# Reshaping a minibinder against a HicB-like antitoxin protein

The target is a HicB-like antitoxin domain-containing protein from a viral metagenome: MTYVYVVIENGDPYPAVYTSFAVAVSAAKVRHAETIIEELLEADGEPICSDLDVPENEITGKTLLYVEKGIHIEICKLPITSV

The starting binder is a helical miniprotein of 94 residues: GEELSLETLRSKFKAFIKLVKEQGFDKKDVAAFMAKLAKVADDEKAFKKALKDLAKDDKYKKIFEVLRKLFSADDKDIDEKIRIFMFYFAFFRN

A model of the two together, with the target as the first chain:
Amino acid sequence: MTYVYVVIENGDPYPAVYTSFAVAVSAAKVRHAETIIEELLEADGEPICSDLDVPENEITGKTLLYVEKGIHIEICKLPITSV
Amino acid sequence: GEELSLETLRSKFKAFIKLVKEQGFDKKDVAAFMAKLAKVADDEKAFKKALKDLAKDDKYKKIFEVLRKLFSADDKDIDEKIRIFMFYFAFFRN
């Protein structure tokens, strides 16, 4: 069974699919890099609200990430079928 | 040269954040600098071009100098070590 990863942000899919969970997470991190770095700078060593280093949910195939200011990201592991 | 363990990369990231705050850089400029490099960290040719462009840009060159100081000045592989550091941000940083 071949799988791909789809990234859905506030109900809107990213325009690509990804070959691994790590690459899907990286796509979300890169897209929101400015926000995440600004959070780190303001936090001065304290935890930030964004949470993107979440282990893959292998039970459901749906892993939830969060970026500050109400950005909810779901990474869905989906099978590729021939039809 | 310098060993880039995951622990060393975490330490360098924390040091970078501390130094840019101490020197009073605008946080949006630091964030933009880091994001520009992170977007191309998996492409060695694009990464070298991005470094060259940012090193010449009056807005970003001082931030680049802070990043560069985290690595030995005599390190022949400094560009690759900076690229690995940006991989840490893109793939492994929490």

The site is a mostly helical stretch of the target, where nonpolar Val30, Ala33, Ile37, Leu40 and Leu41 lie among glutamates, with Asp44 and Asp53 in nearby loops. The binder meets it with helices 1, 2 and 5 and its C-terminal tail.

All structures here are computed, and every change in binding is judged from a predicted interface rather than measured. Each design is made from, and compared with, the best one so far, called the parent sequence. Residues below belong to the binder unless marked as the target's.

## Design 1

Ala31Leu + Phe89Val + Arg93Asn sends computed binding sharply down. In the parent sequence, Ala31 sits against target Glu34 and Ile37, Phe89 against target Ala33 and Ile37, and Arg93 against target Leu40. The variant cannot be placed reliably, so its contacts are unknown. Leucine may crowd the target helix, but no single replacement can be blamed.

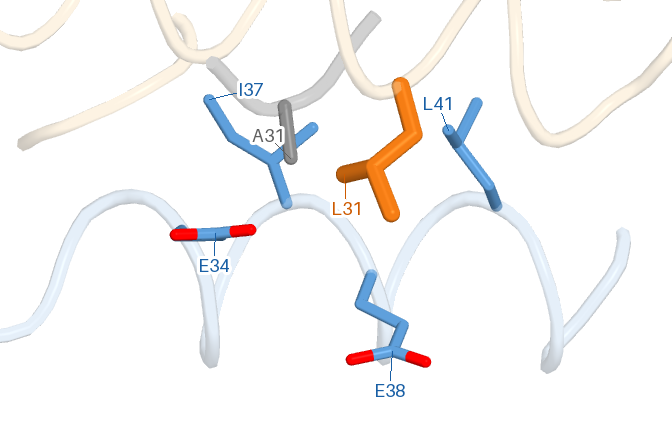
Ala31Leu, with the old side chain in gray, the new one in orange, and target Glu34, Ile37, Glu38 and Leu41 in blue. Only one of the repeated predictions is pictured each time, with dashes for its possible hydrogen bonds; the text follows the consensus of the predictions, so the two can differ.

## Design 2

With Ala32Arg + Ala38Val + Lys69Gln, computed binding goes up by a wide margin. Both alanines, on helix 2, only graze the target. Arg32 now forms a salt bridge with target Glu34, and the branched Val38 rests on target Val30 and Ala33. Position 69, on helix 4, has no lasting contact either way.

Elsewhere, Lys28 reaches target Glu38, Phe89 adds target Ile36, and Arg93 pairs with target Asp53. Charge pairing and added nonpolar packing plausibly share the credit. All three replacements enter the parent sequence.

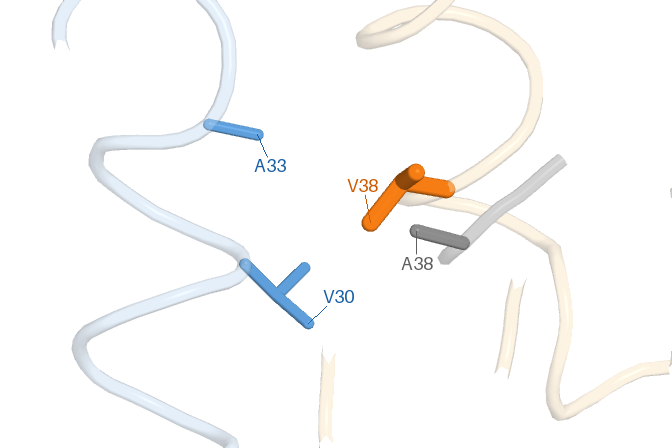
Ala38Val beside target Val30 and Ala33.

## Design 3

Computed binding falls steeply with Ile17Val + Ala31Arg + Arg93His. Beforehand, Ile17 touches target Leu41, Ala31 nestles among target Glu34, Ile37 and Glu38, and Arg93 pairs with target Asp53. No trustworthy complex emerges afterward. Arginine may be too large for position 31 despite the nearby acids, though the other replacements could also contribute.

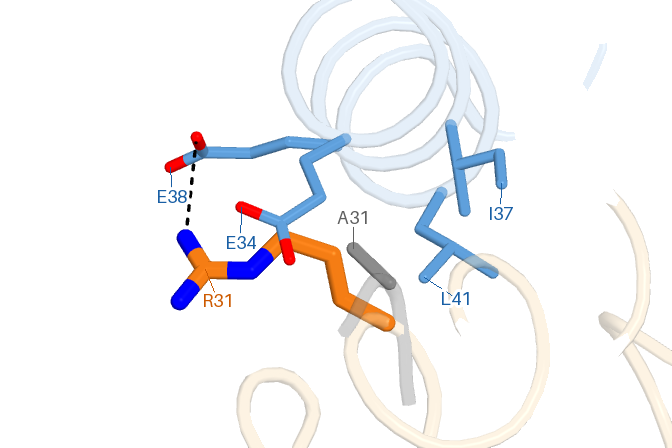
Ala31Arg with target Glu34, Ile37, Glu38 and Leu41.

## Design 4

Lys21Asn + Ala31Ser + Phe89Leu leaves computed binding about level. Asn21 keeps the hydrogen bond to the backbone of target Leu41 and trades a salt bridge with target Asp44 for a hydrogen bond. The small Ser31 preserves alanine's contacts, while Leu89 loses the ring's nonpolar packing.

Arg93 gives up its salt bridge, but Lys28 gains one with target Glu38, and a backbone hydrogen bond links Asn94 to target Asp53. Gains and losses seem to cancel, and the parent sequence stays.

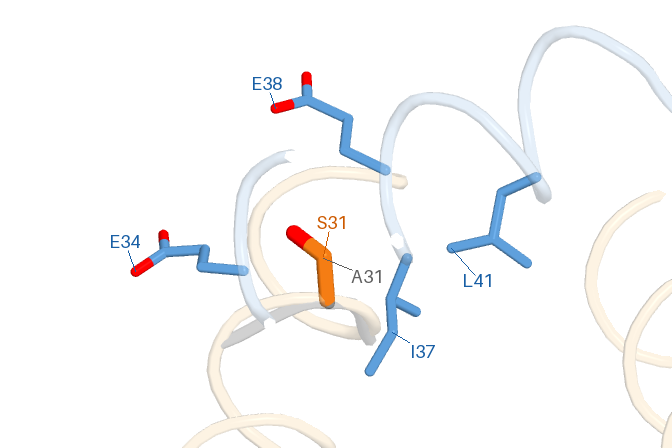
Ala31Ser near target Glu34, Ile37, Glu38 and Leu41.

## Design 5

Lys39Arg lowers computed binding. Both side chains reach from helix 2 to target Val30, and arginine adds a hydrogen bond to the backbone of target Arg31. The contacts do not explain the decline, a reminder that an extra hydrogen bond need not be a net gain.

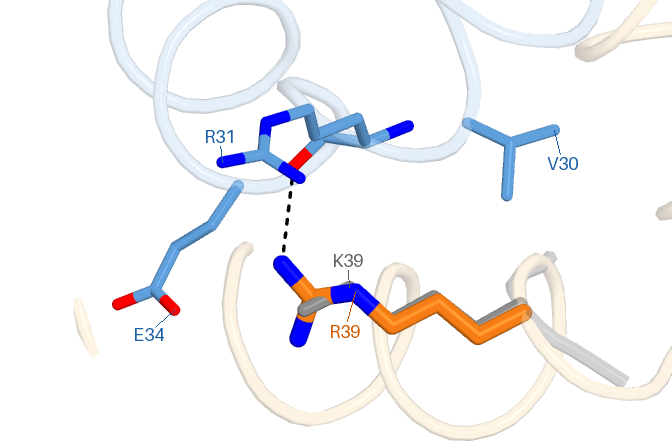
Lys39Arg with target Val30, Arg31 and Glu34.

## Design 6

After Phe89Met, computed binding goes down. The ring on helix 5 spans target Ala33, Ile36 and Ile37, whereas methionine reaches only Ile37. Lys27 also slips off target Leu41, and Ala31 off target Glu34. A slender, flexible chain seems to cover this nonpolar patch less well.

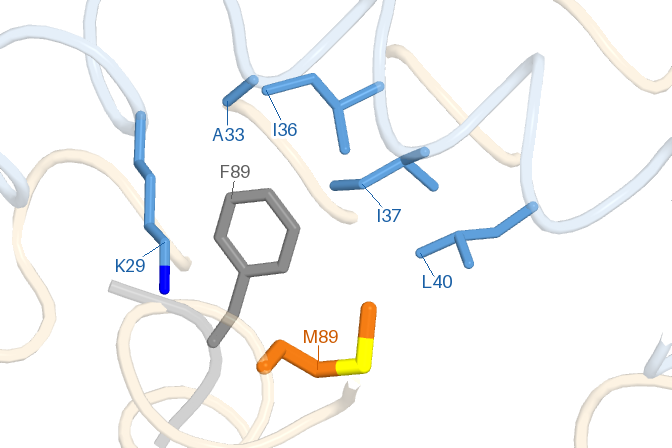
Phe89Met facing target Ala33, Ile36 and Ile37.

## Design 7

Ile17Asp + Arg32Lys + Arg93Lys brings computed binding down. Asp17 still touches target Leu41 but puts a negative charge near target Asp44. Lys32 and Lys93 stay against target Glu34 and Asp53, respectively, without the salt bridges the arginines make, and Phe89 loses some packing. Repulsion and lost ion pairs are both plausible causes.

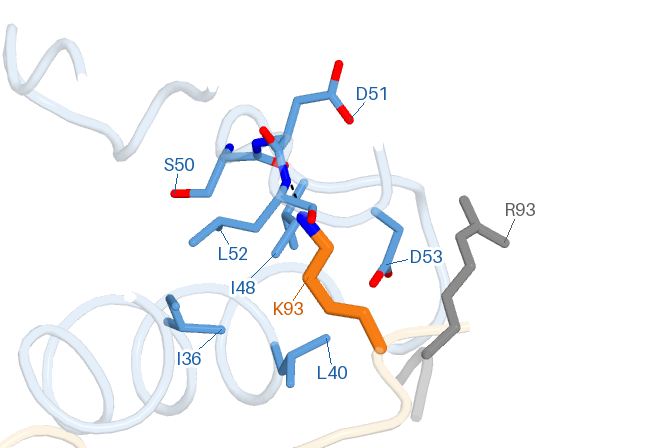
Arg93Lys with target Ile36, Leu40, Asp53 and neighboring residues.

## Design 8

Computed binding drops with Phe91Asp. The phenylalanine on helix 5 lies against target Val23 and Ser26, while aspartate finds no stable partner. A short, charged group probably cannot replace the ring's packing, even though Ala90 now meets target Lys29.

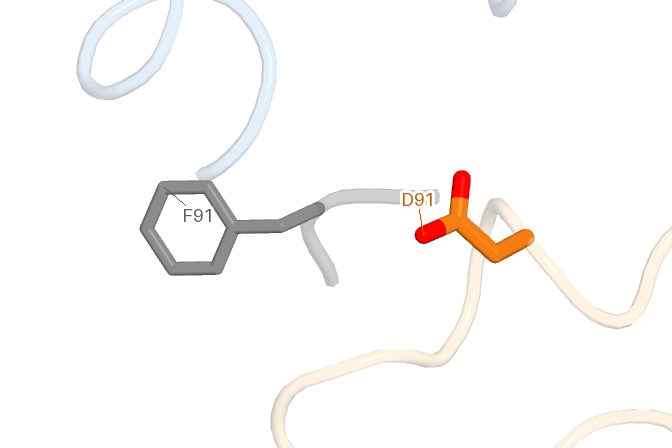
Phe91Asp, with the old binder overlaid on the new pose.

## Design 9

Phe13Tyr takes computed binding down. Phe13, on helix 1, rests on target Leu40, and tyrosine loses that contact. Lys21 also loses its hydrogen bond to the backbone of target Leu41, and packing shifts elsewhere. The added hydroxyl may be hard to accommodate at a nonpolar contact.

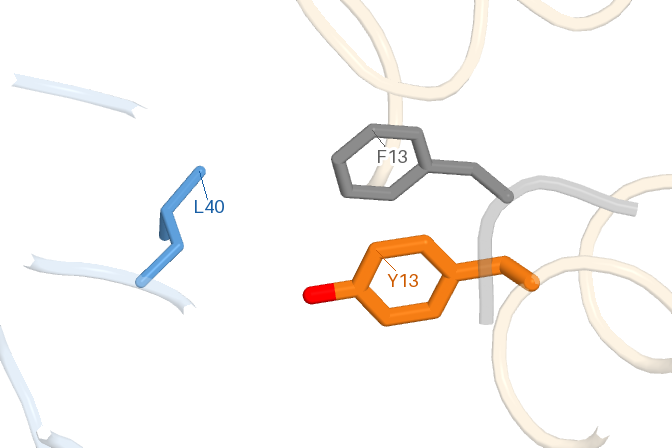
Phe13Tyr beside target Leu40.

## Design 10

With the reversion Val38Ala, computed binding goes down. Alanine no longer reaches target Val30 and Ala33, and the salt bridge between Arg93 and target Asp53 disappears as well. This isolates one replacement from design 2 and shows that valine contributes, probably by filling space against the target helix.

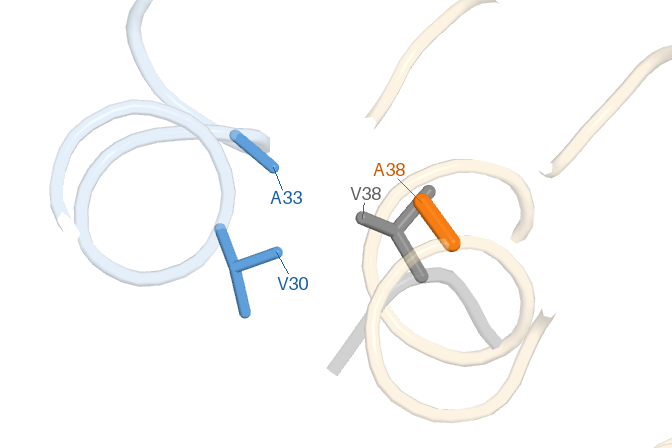
Val38Ala opposite target Val30 and Ala33.

## Design 11

Phe89Val alone reduces computed binding. Valine keeps target Ile37 but loses target Ala33 and Ile36, and Ala31 parts from target Glu34. As with methionine, being nonpolar does not appear sufficient to stand in for the ring.

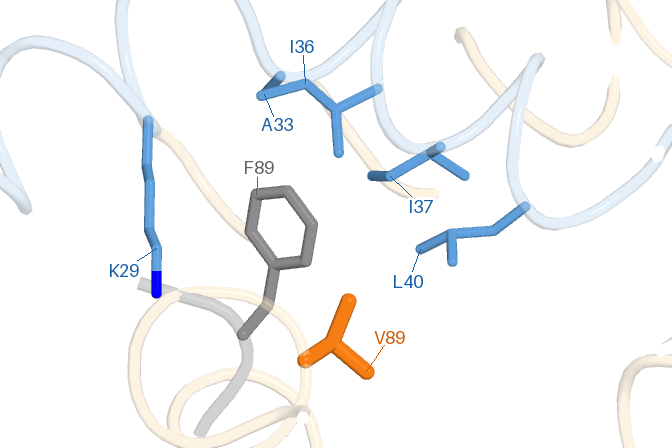
Phe89Val near target Ala33, Ile36 and Ile37.

## Design 12

For Phe13Leu + Lys28Tyr + Ala90Val, computed binding declines. Leu13 loses target Leu40, Tyr28 keeps lysine's contact with target Glu38, and Val90, like alanine, only brushes the surface. Ala31 also loses target Glu34. The change at position 13 echoes design 9 and is a likely contributor, though it is not isolated here.

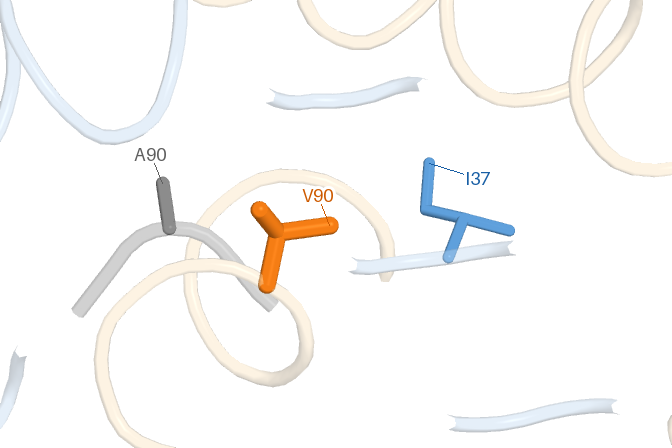
Ala90Val and target Ile37, with the old binder overlaid on the new pose.

## Design 13

Lys39Thr + Phe92Tyr + Arg93Ser moves computed binding down. The shorter Thr39 scarcely reaches target Val30, and Ser93 cannot keep the salt bridge with target Asp53. Tyr92 remains at the fringe, as phenylalanine does. Lost reach at positions 39 and 93 may account for part of the result.

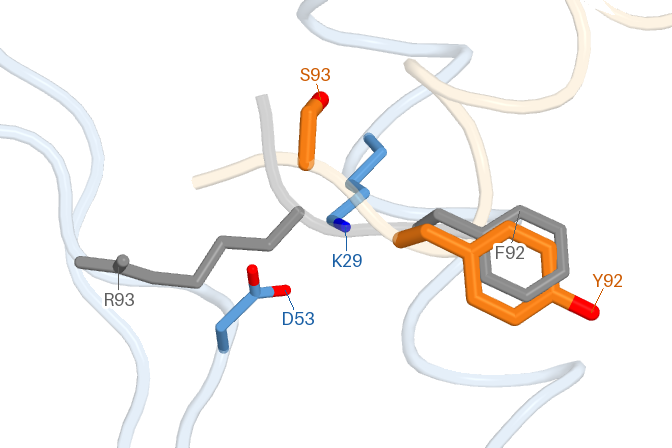
Arg93Ser and Phe92Tyr with target Lys29 and Asp53.

## Design 14

Computed binding holds roughly steady with Phe89Leu + Ala90Ile + Arg93Leu. Leu89 only skims target Ile37, but Ile90 turns alanine's faint touches into packing on target Ser26, Lys29 and Val30, with a backbone hydrogen bond to that lysine. Leu93 exchanges the salt bridge for packing on target Lys29 and Ile36, while Phe91 leaves target Ser26.

The new contacts may offset the lost ones, as in the other design containing Leu89. None of these replacements is carried forward.

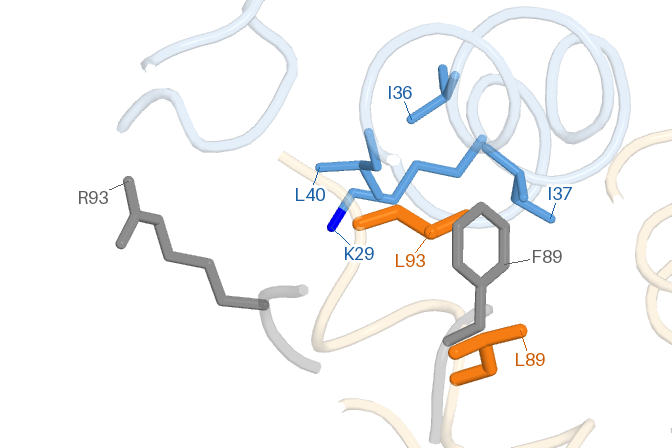
Arg93Leu and Phe89Leu near target Lys29, Ile36, Ile37 and Leu40, with the old binder overlaid on the new pose.

## Design 15

Phe92Val makes computed binding go down. Both residues merely graze target Lys29, and Arg93 gains a hydrogen bond to the backbone of target Asp53. The interface offers no clear explanation, though the ring might support the binder's own structure.

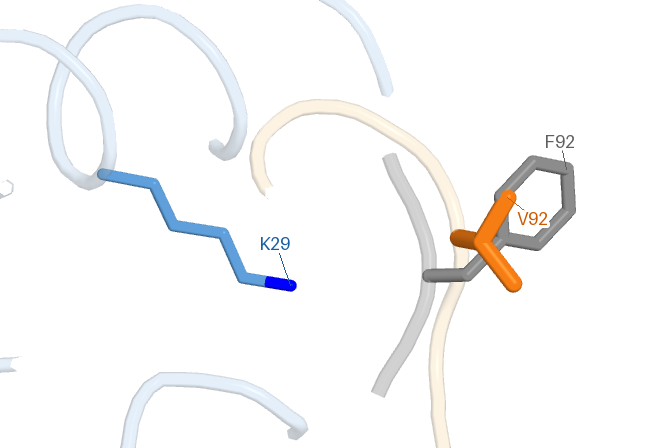
Phe92Val beside target Lys29.

## Design 16

With Lys21Phe + Lys27Ala + Met34Arg, computed binding plunges. In the parent sequence, Lys21 bonds to target Leu41 and Asp44, Lys27 lies along target Leu41 and Glu42, and Met34 covers target Ile37. The variant has no dependable placement. Removing positive charges near acids and putting one against a nonpolar residue could each be costly.

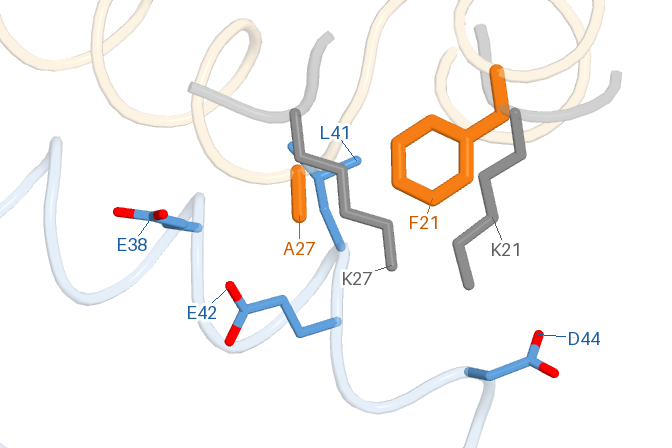
Lys21Phe and Lys27Ala near target Glu38, Leu41, Glu42 and Asp44, with the variant overlaid on the earlier design's pose.

## Design 17

Lys21Tyr sends computed binding down. Tyrosine makes no persistent contact, forfeiting the salt bridge with target Asp44 and the hydrogen bond to the backbone of target Leu41. Asparagine keeps both partners in design 4, which suggests that well-placed polar contacts matter more here than bulk.

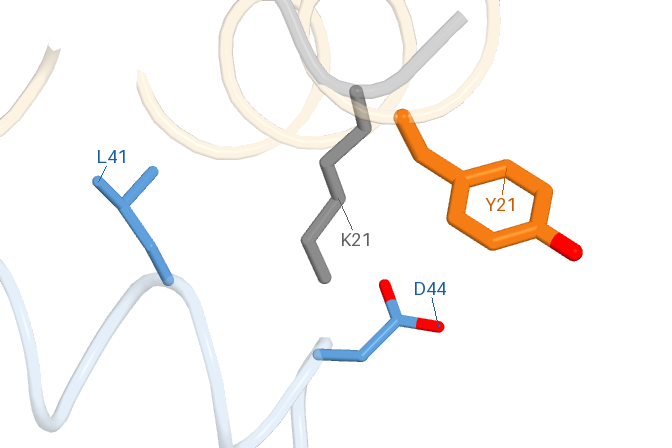
Lys21Tyr with target Leu41 and Asp44.

## Design 18

Computed binding falls with Phe92Trp. A faint touch on target Lys29 becomes a backbone hydrogen bond, so the contacts do not account for the loss. Since both valine and tryptophan fare worse, phenylalanine's size may suit the local structure.

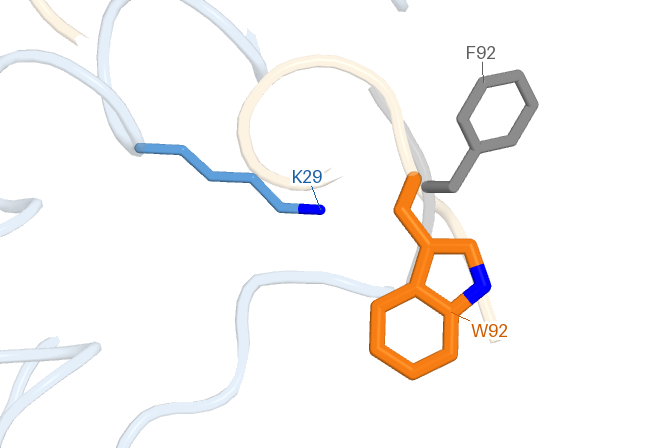
Phe92Trp next to target Lys29.

## Design 19

With Phe16Leu, computed binding goes up. Neither side chain at this helix 1 position has a lasting target contact. Elsewhere, Ile17 loses target Leu41, Lys21 loses its hydrogen bond to that residue's backbone, and Phe89 loses target Ala33. These losses do not explain the gain, although a smaller residue might let the binder's helices settle differently. The replacement is kept.

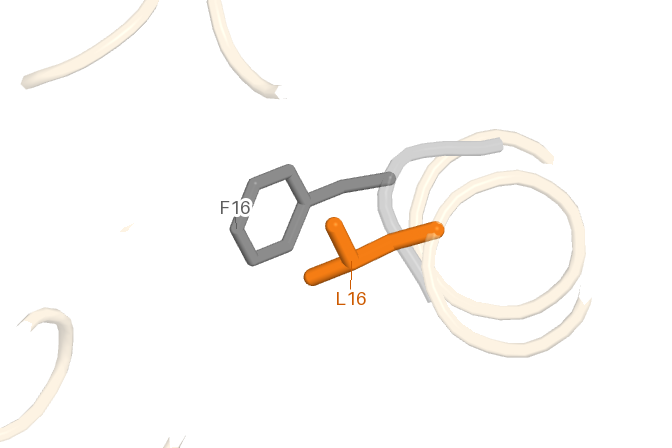
Phe16Leu in the binder.

## What this target wants from a binder

The best design overall carries Phe16Leu + Ala32Arg + Ala38Val + Lys69Gln, and its computed binding is far above that of the start, with a confidently predicted interface.

Its sequence is: GEELSLETLRSKFKALIKLVKEQGFDKKDVARFMAKLVKVADDEKAFKKALKDLAKDDKYKKIFEVLRQLFSADDKDIDEKIRIFMFYFAFFRN

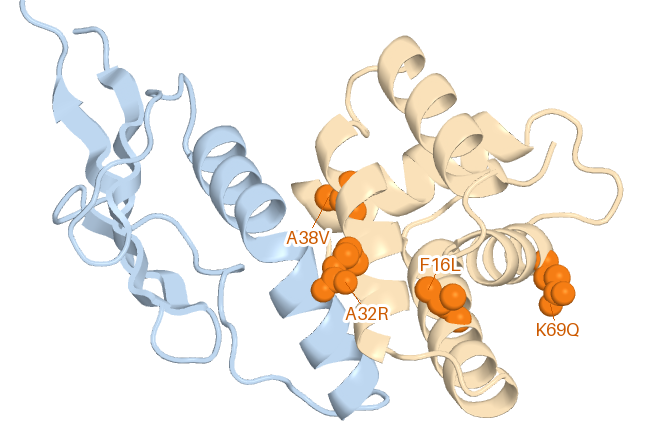
The final complex, with the target in pale blue, the binder in pale orange, and side chains that differ from the start as orange spheres.

The predictions favor nonpolar cover along the target helix: Phe13 on target Leu40, the binder's Val30 on target Leu41, Met34 and Phe89 on target Ile37, Val38 on target Ala33, and Phe91 on target Ser26. Position 31 appears to need a small residue, since the designs with leucine or arginine there fare far worse, although both carry other replacements.

Around this strip, the predictions favor positive side chains facing acids: Lys21 with target Asp44, Lys27 with target Glu42, Arg32 with target Glu34, and Arg93 with target Asp53. They also prefer Leu16, Lys39 and Phe92, for reasons the contacts leave unclear.

They argue against shrinking Val38, placing an aromatic ring at position 21 and, less certainly, adding an acid near target Asp44. Every single replacement tried at Phe13, Phe89, Phe91 or Phe92 lowers computed binding, and leucine at position 89 breaks even in combinations that add contacts elsewhere, so keeping these rings is the favored default.